Client: What catches my eye on this target is a phenylalanine on one of its helices, a broad greasy ring for a binder to cover. The target is a Clp R domain-containing protein from the Terrabacteria group, perhaps one domain of it, and the binder is a 65-residue minibinder.
Target sequence: MGWGRGWRPPRRWSRVGAAVQAGTGPFERFTDRARKAVVAAQEEAQRLNHNYIGTEHLLLGILVDSTSVGARAAAALGLSLEGARAKVEEIIGRGPVPPTPPVPFTPRAKKSFELALRAALELHHNYIGTEHLLIGLAREEKGVAADVLHSVGADDVALREKVVELLRDLR
Starting binder sequence: SKLQELFDALDNGDYPEVKRVLNELIDDHERSKLDPVVHMVIKAVLDLYADIVDDWEDYMERINQ

The predicted pose of the binder on its target:
Amino acid sequence: MGWGRGWRPPRRWSRVGAAVQAGTGPFERFTDRARKAVVAAQEEAQRLNHNYIGTEHLLLGILVDSTSVGARAAAALGLSLEGARAKVEEIIGRGPVPPTPPVPFTPRAKKSFELALRAALELHHNYIGTEHLLIGLAREEKGVAADVLHSVGADDVALREKVVELLRDLR
Amino acid sequence: SKLQELFDALDNGDYPEVKRVLNELIDDHERSKLDPVVHMVIKAVLDLYADIVDDWEDYMERINQ
Repeated sequence: MGWGRGWRPPRRWSRVGAAVQAGTGPFERFTDRARKAVVAAQEEAQRLNHNYIGTEHLLLGILVDSTSVGARAAAALGLSLEGARAKVEEIIGRGPVPPTPPVPFTPRAKKSFELALRAALELHHNYIGTEHLLIGLAREEKGVAADVLHSVGADDVALREKVVELLRDLR
Repeated sequence: SKLQELFDALDNGDYPEVKRVLNELIDDHERSKLDPVVHMVIKAVLDLYADIVDDWEDYMERINQ
């Protein structure tokens, strides 16, 4: 039985390359900007009176710092913080009352974190930045964040290409 | 890494192995002194898979007649 969301082609990963890159520790290193993006996502959920943190809030949290690699990749593909906030509020609205923190992540937000960790491993990075969080949101595909990202053409492939380009230019 | 082992087991549909590796990761996570935000994110990922394993076990019991 194939599990749809985790299904992979039958080709195993390189017997040598994948094993070498799996040498990172059990918990990935988050950049300061990635940690701040998660905090900002909690703040965005509170601003919207939502009693949960969804993929849409993670997206907004990434975009709040326009200097992060994730925010720059999104901007290069046409997605601004202002545009994303407008679209998110249009899709899901505001909640009726301020929530009592802490509020939980939705299952889709949790899945996007897993996909971000996988993206970092695929890129052979030993850290988690806003760029990986953003790729994870696009890869999740079914959440509000993916809807917003896809509306400007920022799918998984486009984002990964832009991220690699931006990281190369920072040298 | 244990994360790569987890992902490999998930991709292979080896849920007994998913459960074993997941329990080890949860135990390691609880002992860690990670930044509070990192702790919260990793816990969210681990909780996602714990729920999946529980659901899989319940399903297998129902169809194993």

Consultant: That ring is the target's F27, and the binder's I42 rests against it. Nearby, the binder's V41 sits against F30, V38 and F113, its F7 against E114, L117, R118 and L121, and its D35 forms a salt bridge with the target's R35. Structures and outcomes here are all computed; no assay stands behind them.

Client: The first mutant pairs Q4L with A44W. Q4, on helix 1, just grazes the target's L121, and A44, on helix 3, sits against F105 and K110. Beneficial, detrimental or neutral?

Consultant: Detrimental, by a large predicted margin, so the starting design remains the best design so far. The model finds no reliable placement, so there are no new contacts to read. A large W where a small A sat may crowd helix 3, but Q4L came along and neither swap is isolated.

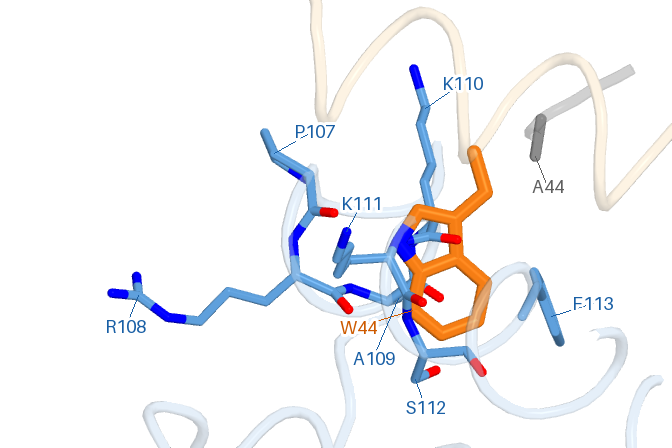
A44W, with the old side chain gray, the new one orange and the target's P107, R108, A109, K110, K111, S112 and F113 blue. Only one of the repeated predictions is pictured each time, with dashes for its possible hydrogen bonds; the text goes by what most predictions agree on, which may be fewer bonds.

Client: Next, S1R with L3W. S1, in the loop at the start, has no lasting contact, and L3, on helix 1, only brushes the target's P26. Does this mutant retain less affinity than the best design so far?

Consultant: Yes, it is predicted to retain less, so it isn't carried forward. W3 reaches F27 and L117, R1 finds nothing steady, and the binder shifts, with V45 losing L117. The new contacts look favorable, so they don't explain the drop.

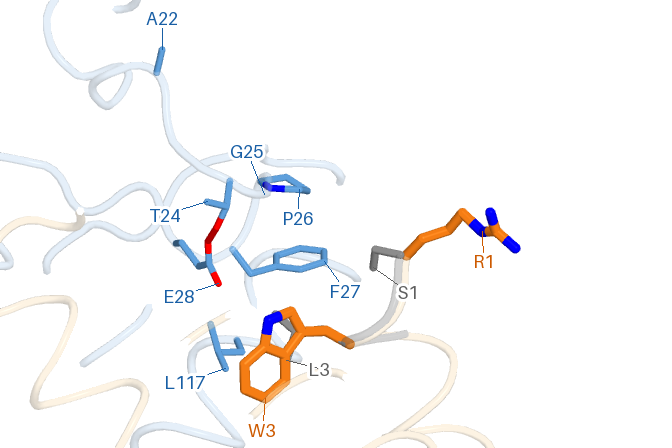
L3W and S1R, near the target's A22, T24, G25, P26, F27, E28 and L117.

Client: Now V41T alone. V41 is on helix 3, against the target's F30, V38 and F113. Does the swap do anything to binding?

Consultant: Yes, it weakens it greatly in the prediction, and the best design so far stands. T41 still meets F30 and F113 but loses V38, and the pose moves. The likely reason is polarity: T puts a hydroxyl into a greasy pocket.

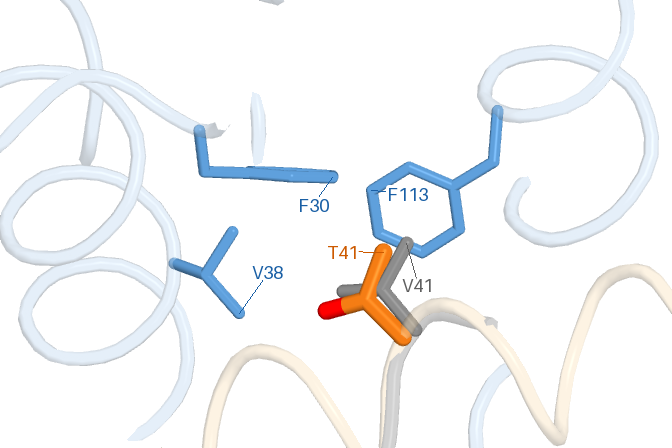
V41T, with the old binder laid onto the new pose, near the target's F30, V38 and F113.

Client: H29D with D35T, then. H29, on helix 2, has no steady contact, while D35, in a loop, holds the target's R35 through a salt bridge. Would this mutant be preferred?

Consultant: No, the best design so far is predicted to bind far better. No dependable pose emerges for the mutant. T has no charge to pair with R35, which probably hurts, though H29D may share the blame.

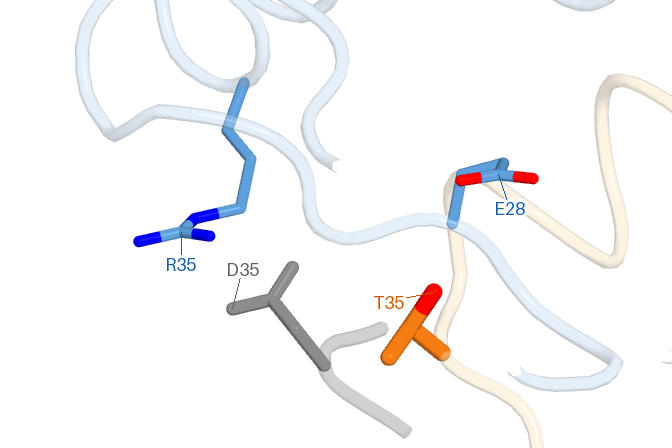
D35T, with the variant laid onto the earlier design's pose, near the target's E28 and R35.

Client: L10W on its own. L10 is on helix 1, in slight contact with the target's R118. Is binding increased, decreased or unchanged?

Consultant: Increased, and by a wide margin in the prediction, so L10W joins the best design so far. Yet W10 still only skims R118. The pose shifts and the binder's Y49 gains an H-bond to R118, but these contacts hardly account for so large a gain.

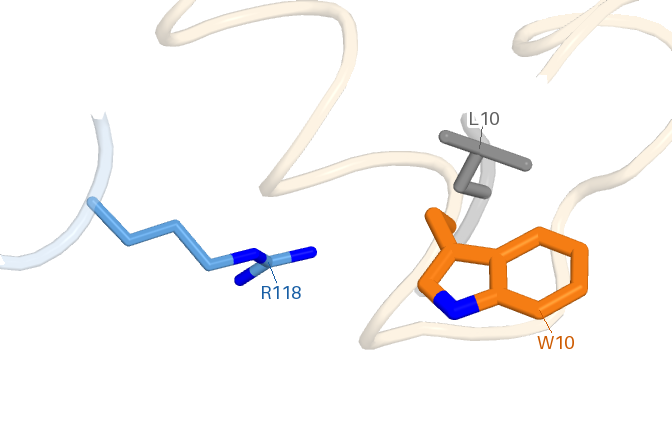
L10W, near the target's R118.

Client: Next is F7W with V38I. F7, on helix 1, covers the target's E114, L117, R118 and L121; V38, on helix 3, touches E28, F30 and R35. Which label fits?

Consultant: Detrimental, strongly so by prediction, and the best design so far is unchanged. The modelled complex has no trustworthy pose. W is bulkier than F and may not fit the space F7 fills, but V38I can't be ruled out as a cause.

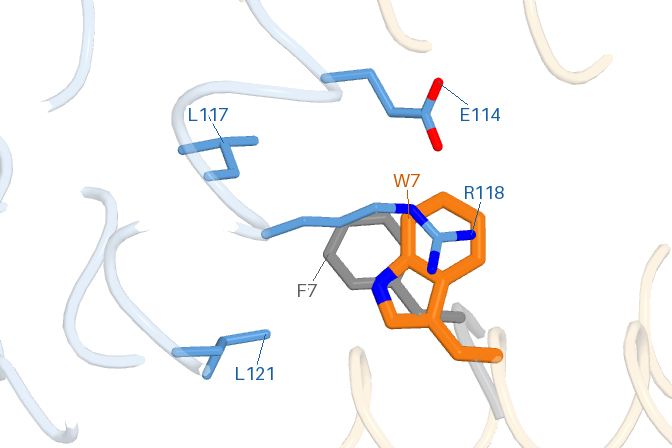
F7W, with the variant laid onto the earlier design's pose, near the target's E114, L117, R118 and L121.

Client: L3W returns, this time with R31K. L3 now rests on the target's F27, and R31, on helix 2, has no steady contact. Does the mutant retain less affinity?

Consultant: No, it is predicted to retain about the same, so the swaps are not kept. W3 meets F27 and also L117, while K31 lightly touches V20 and Q21. The pose shifts, and the extra contacts bring no visible gain.

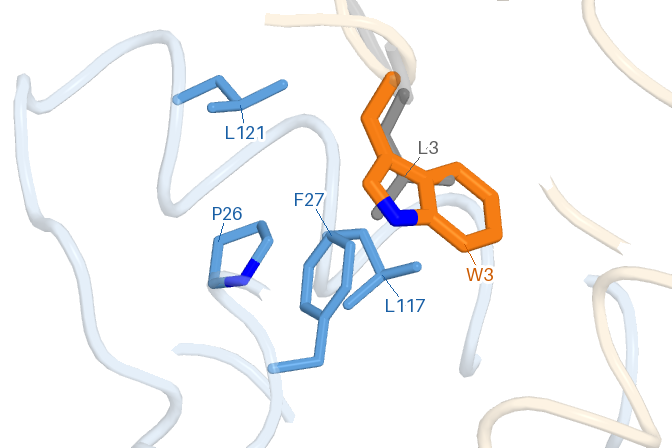
L3W, with the old binder laid onto the new pose, near the target's P26, F27, L117 and L121.

Client: What about L3F with H29F? L3 still lies on the target's F27, and H29 still has no steady contact. Does the pair do anything to binding?

Consultant: Yes, it plainly strengthens it in the prediction, and both swaps enter the best design so far. F3 meets F27 and L117, and F29 now reaches F27 too. More aromatic surface around F27 probably helps, though neither swap is tested alone.

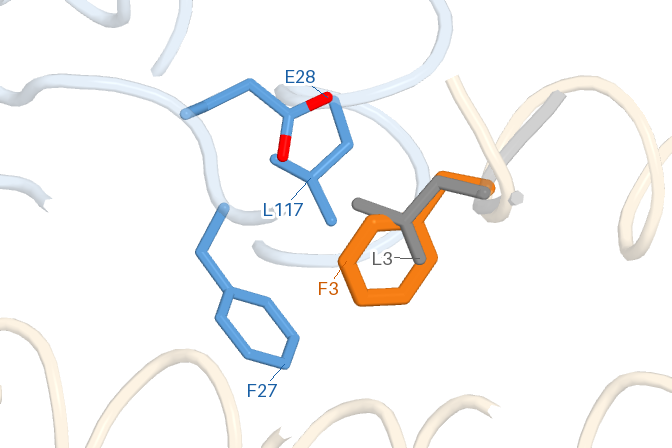
L3F, with the old binder laid onto the new pose, near the target's F27, E28 and L117.

Client: Then Q4W with D51N. Q4 sits against the target's L121, and D51, on helix 3, has no steady contact. Would this mutant be preferred?

Consultant: No; neither is predicted to bind better, and the best design so far stays. W4 keeps to L121, N51 still touches nothing steadily, and S1 picks up an H-bond to E28. With the contact at L121 already present, a larger side chain may add little.

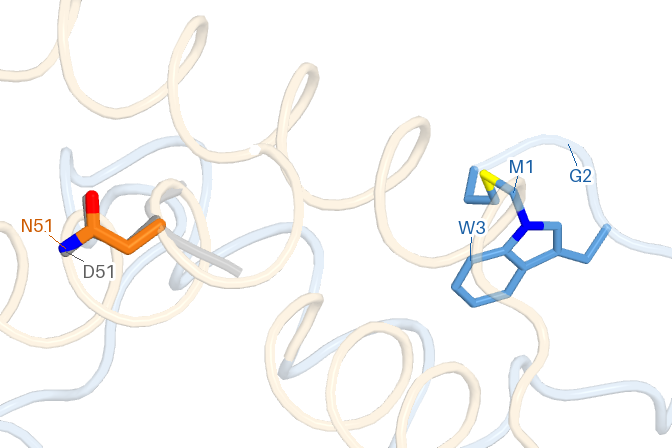
D51N, near the target's M1, G2 and W3.

Client: F7W again, now with D28Y. F7 holds the same four target residues, E114, L117, R118 and L121, and D28, on helix 2, lies against P26 and F27. Increased, decreased or unchanged?

Consultant: Decreased, and heavily, in the prediction; neither swap is kept. Once more the model gives no pose to rely on. The bulk of W at position 7 remains a plausible cause, but D28Y changes charge and size near F27 as well.

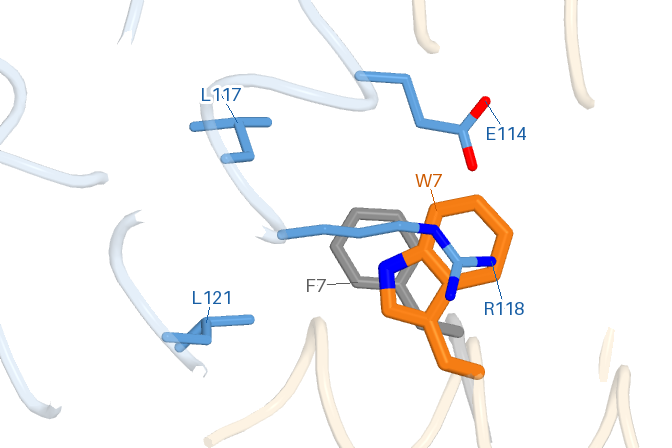
F7W in the mutant with D28Y, laid onto the earlier design's pose, near the target's E114, L117, R118 and L121.

Client: G13E alone. G13 is in a loop with no steady target contact. How would you label it?

Consultant: Neutral, as predicted, so the best design so far keeps G13. E13 has no steady contact either. A side chain that doesn't meet the target probably has little to change.

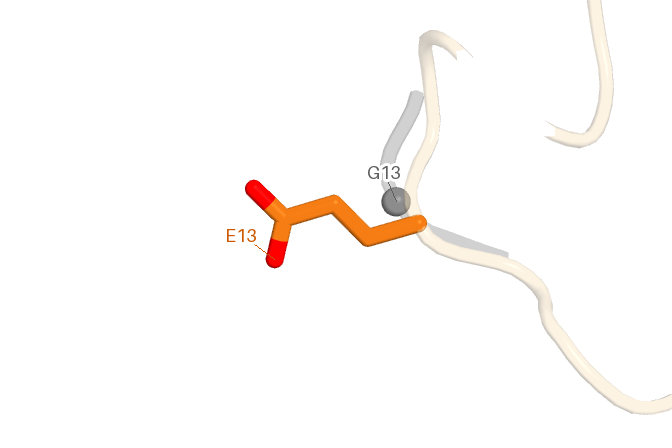
G13E, with no target residue close enough to be drawn.

Client: F7L with A50G. F7 still covers the target's E114, L117, R118 and L121, and A50, on helix 3, touches W3 and W7. Does this mutant retain less affinity?

Consultant: Yes, far less by prediction, and it is set aside. L7 keeps E114, L117 and R118 but loses L121, while G50 loses both tryptophans. L lacks the flat ring of F, a likely handicap, but A50G may contribute.

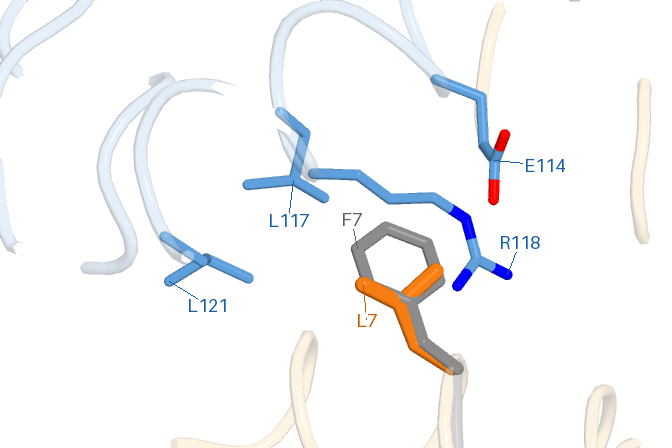
F7L, with the old binder laid onto the new pose, near the target's E114, L117, R118 and L121.

Client: W10K with D47E. W10, on helix 1, lightly touches the target's R118; D47, on helix 3, lightly touches K110. Does this do anything to binding?

Consultant: Yes, it is predicted to strengthen it plainly, so both swaps are carried forward. K10 still only skims R118, but E47 forms a salt bridge with K110, probably because E reaches further than D. That may help, though W10K isn't separated from it.

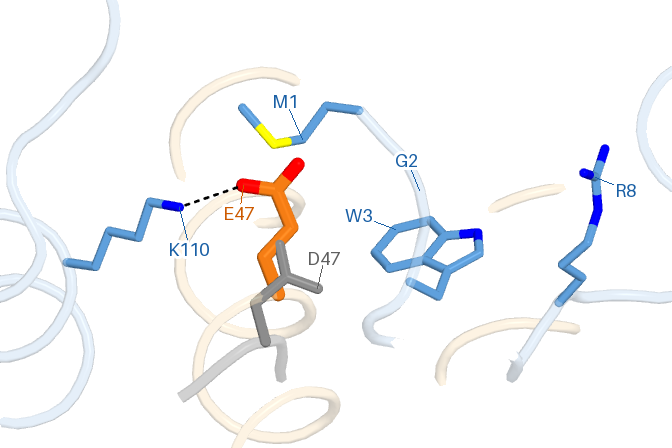
D47E, near the target's M1, G2, W3, R8 and K110.

Client: I42V alone. I42, on helix 3, rests on the target's F27. Would the mutant be preferred?

Consultant: No; the prediction favors neither, and I42 stays in the best design so far. V42 still rests on F27, though I26, K33 and D54 each lose a contact elsewhere. Both side chains are greasy and similar in size, which probably explains the tie.

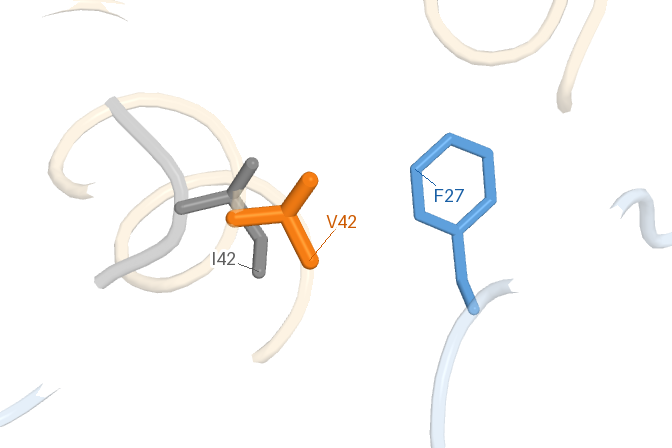
I42V, near the target's F27.

Client: F3W with E47D. F3 touches the target's F27 and L117, and E47 holds K110 in a salt bridge. Increased, decreased or unchanged?

Consultant: Unchanged, by prediction, so F3 and E47 remain. W3 keeps F27 and L117 and adds an H-bond to the backbone of T24, while D47 slips back to a light touch on K110. The gain and the loss may offset each other, but the pair doesn't settle it.

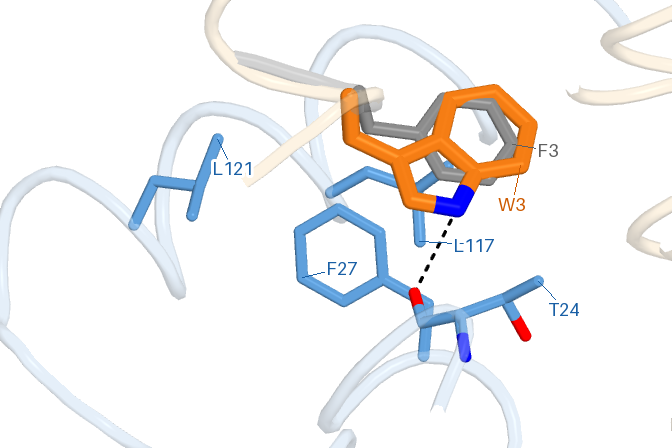
F3W, with the old binder laid onto the new pose, near the target's T24, F27, L117 and L121.

Client: And I26E? I26, on helix 2, lies among the target's W3, W7 and W13. Which label?

Consultant: Neutral in the prediction, and I26 stays. E26 has no steady contact with the target, yet the pose shifts, and F29 and S32 now reach F27. Those new contacts may make up for the lost ones.

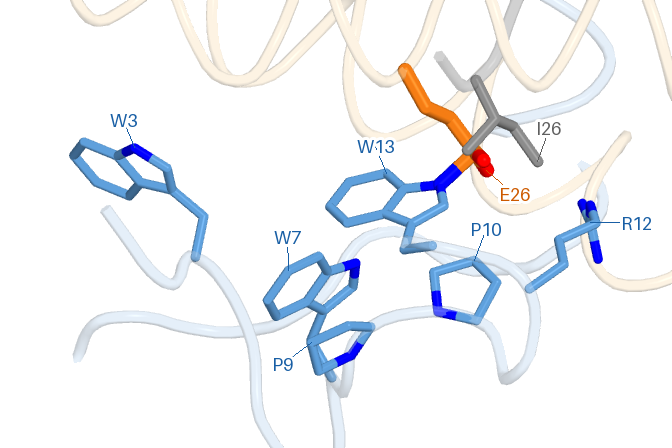
I26E, near the target's W3, W7, P9, P10, R12 and W13.

Client: So where does the best design end up?

Consultant: It is the starting design with L3F, L10K, H29F and D47E, and it is predicted to bind far better than the start.
Final binder sequence: SKFQELFDAKDNGDYPEVKRVLNELIDDFERSKLDPVVHMVIKAVLELYADIVDDWEDYMERINQ

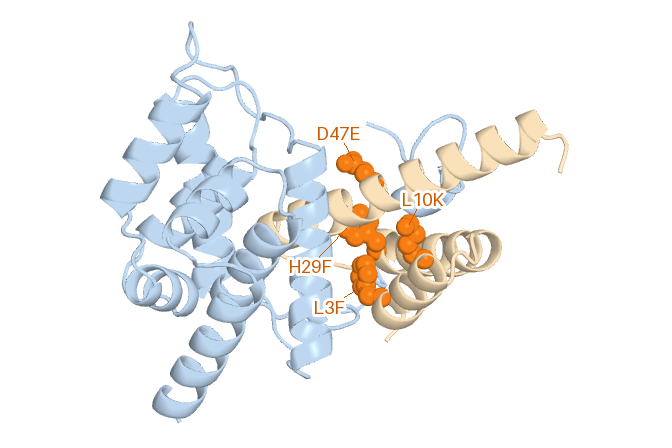
The whole final complex, target pale blue and binder pale orange, with the side chains that differ from the start as orange spheres.

Client: What does this target want from a binder, then?

Consultant: The predictions favor a greasy core. Position 41 wants a hydrophobic side chain such as V against F30, V38 and F113; T there is costly even alone. Position 7 seems to want F against L117, R118 and L121, since W and L both came with large losses, though always beside another swap. Around F27, position 42 accepts I or V, and F at positions 3 and 29 came with a gain as a pair.

Charge matters at the edges. Keep D35 opposite the target's R35; its loss was tested only alongside H29D. E47 can pair with K110, but its own worth is unproven. Position 10 is a puzzle: W beat L by itself, and K came in with a further gain, yet neither does more than skim R118.

Avoid polar side chains in the pocket around V41, and be wary of a bulky one at A44, where W failed alongside Q4L. Positions 13 and 26 look more forgiving, as each accepts E without a predicted loss.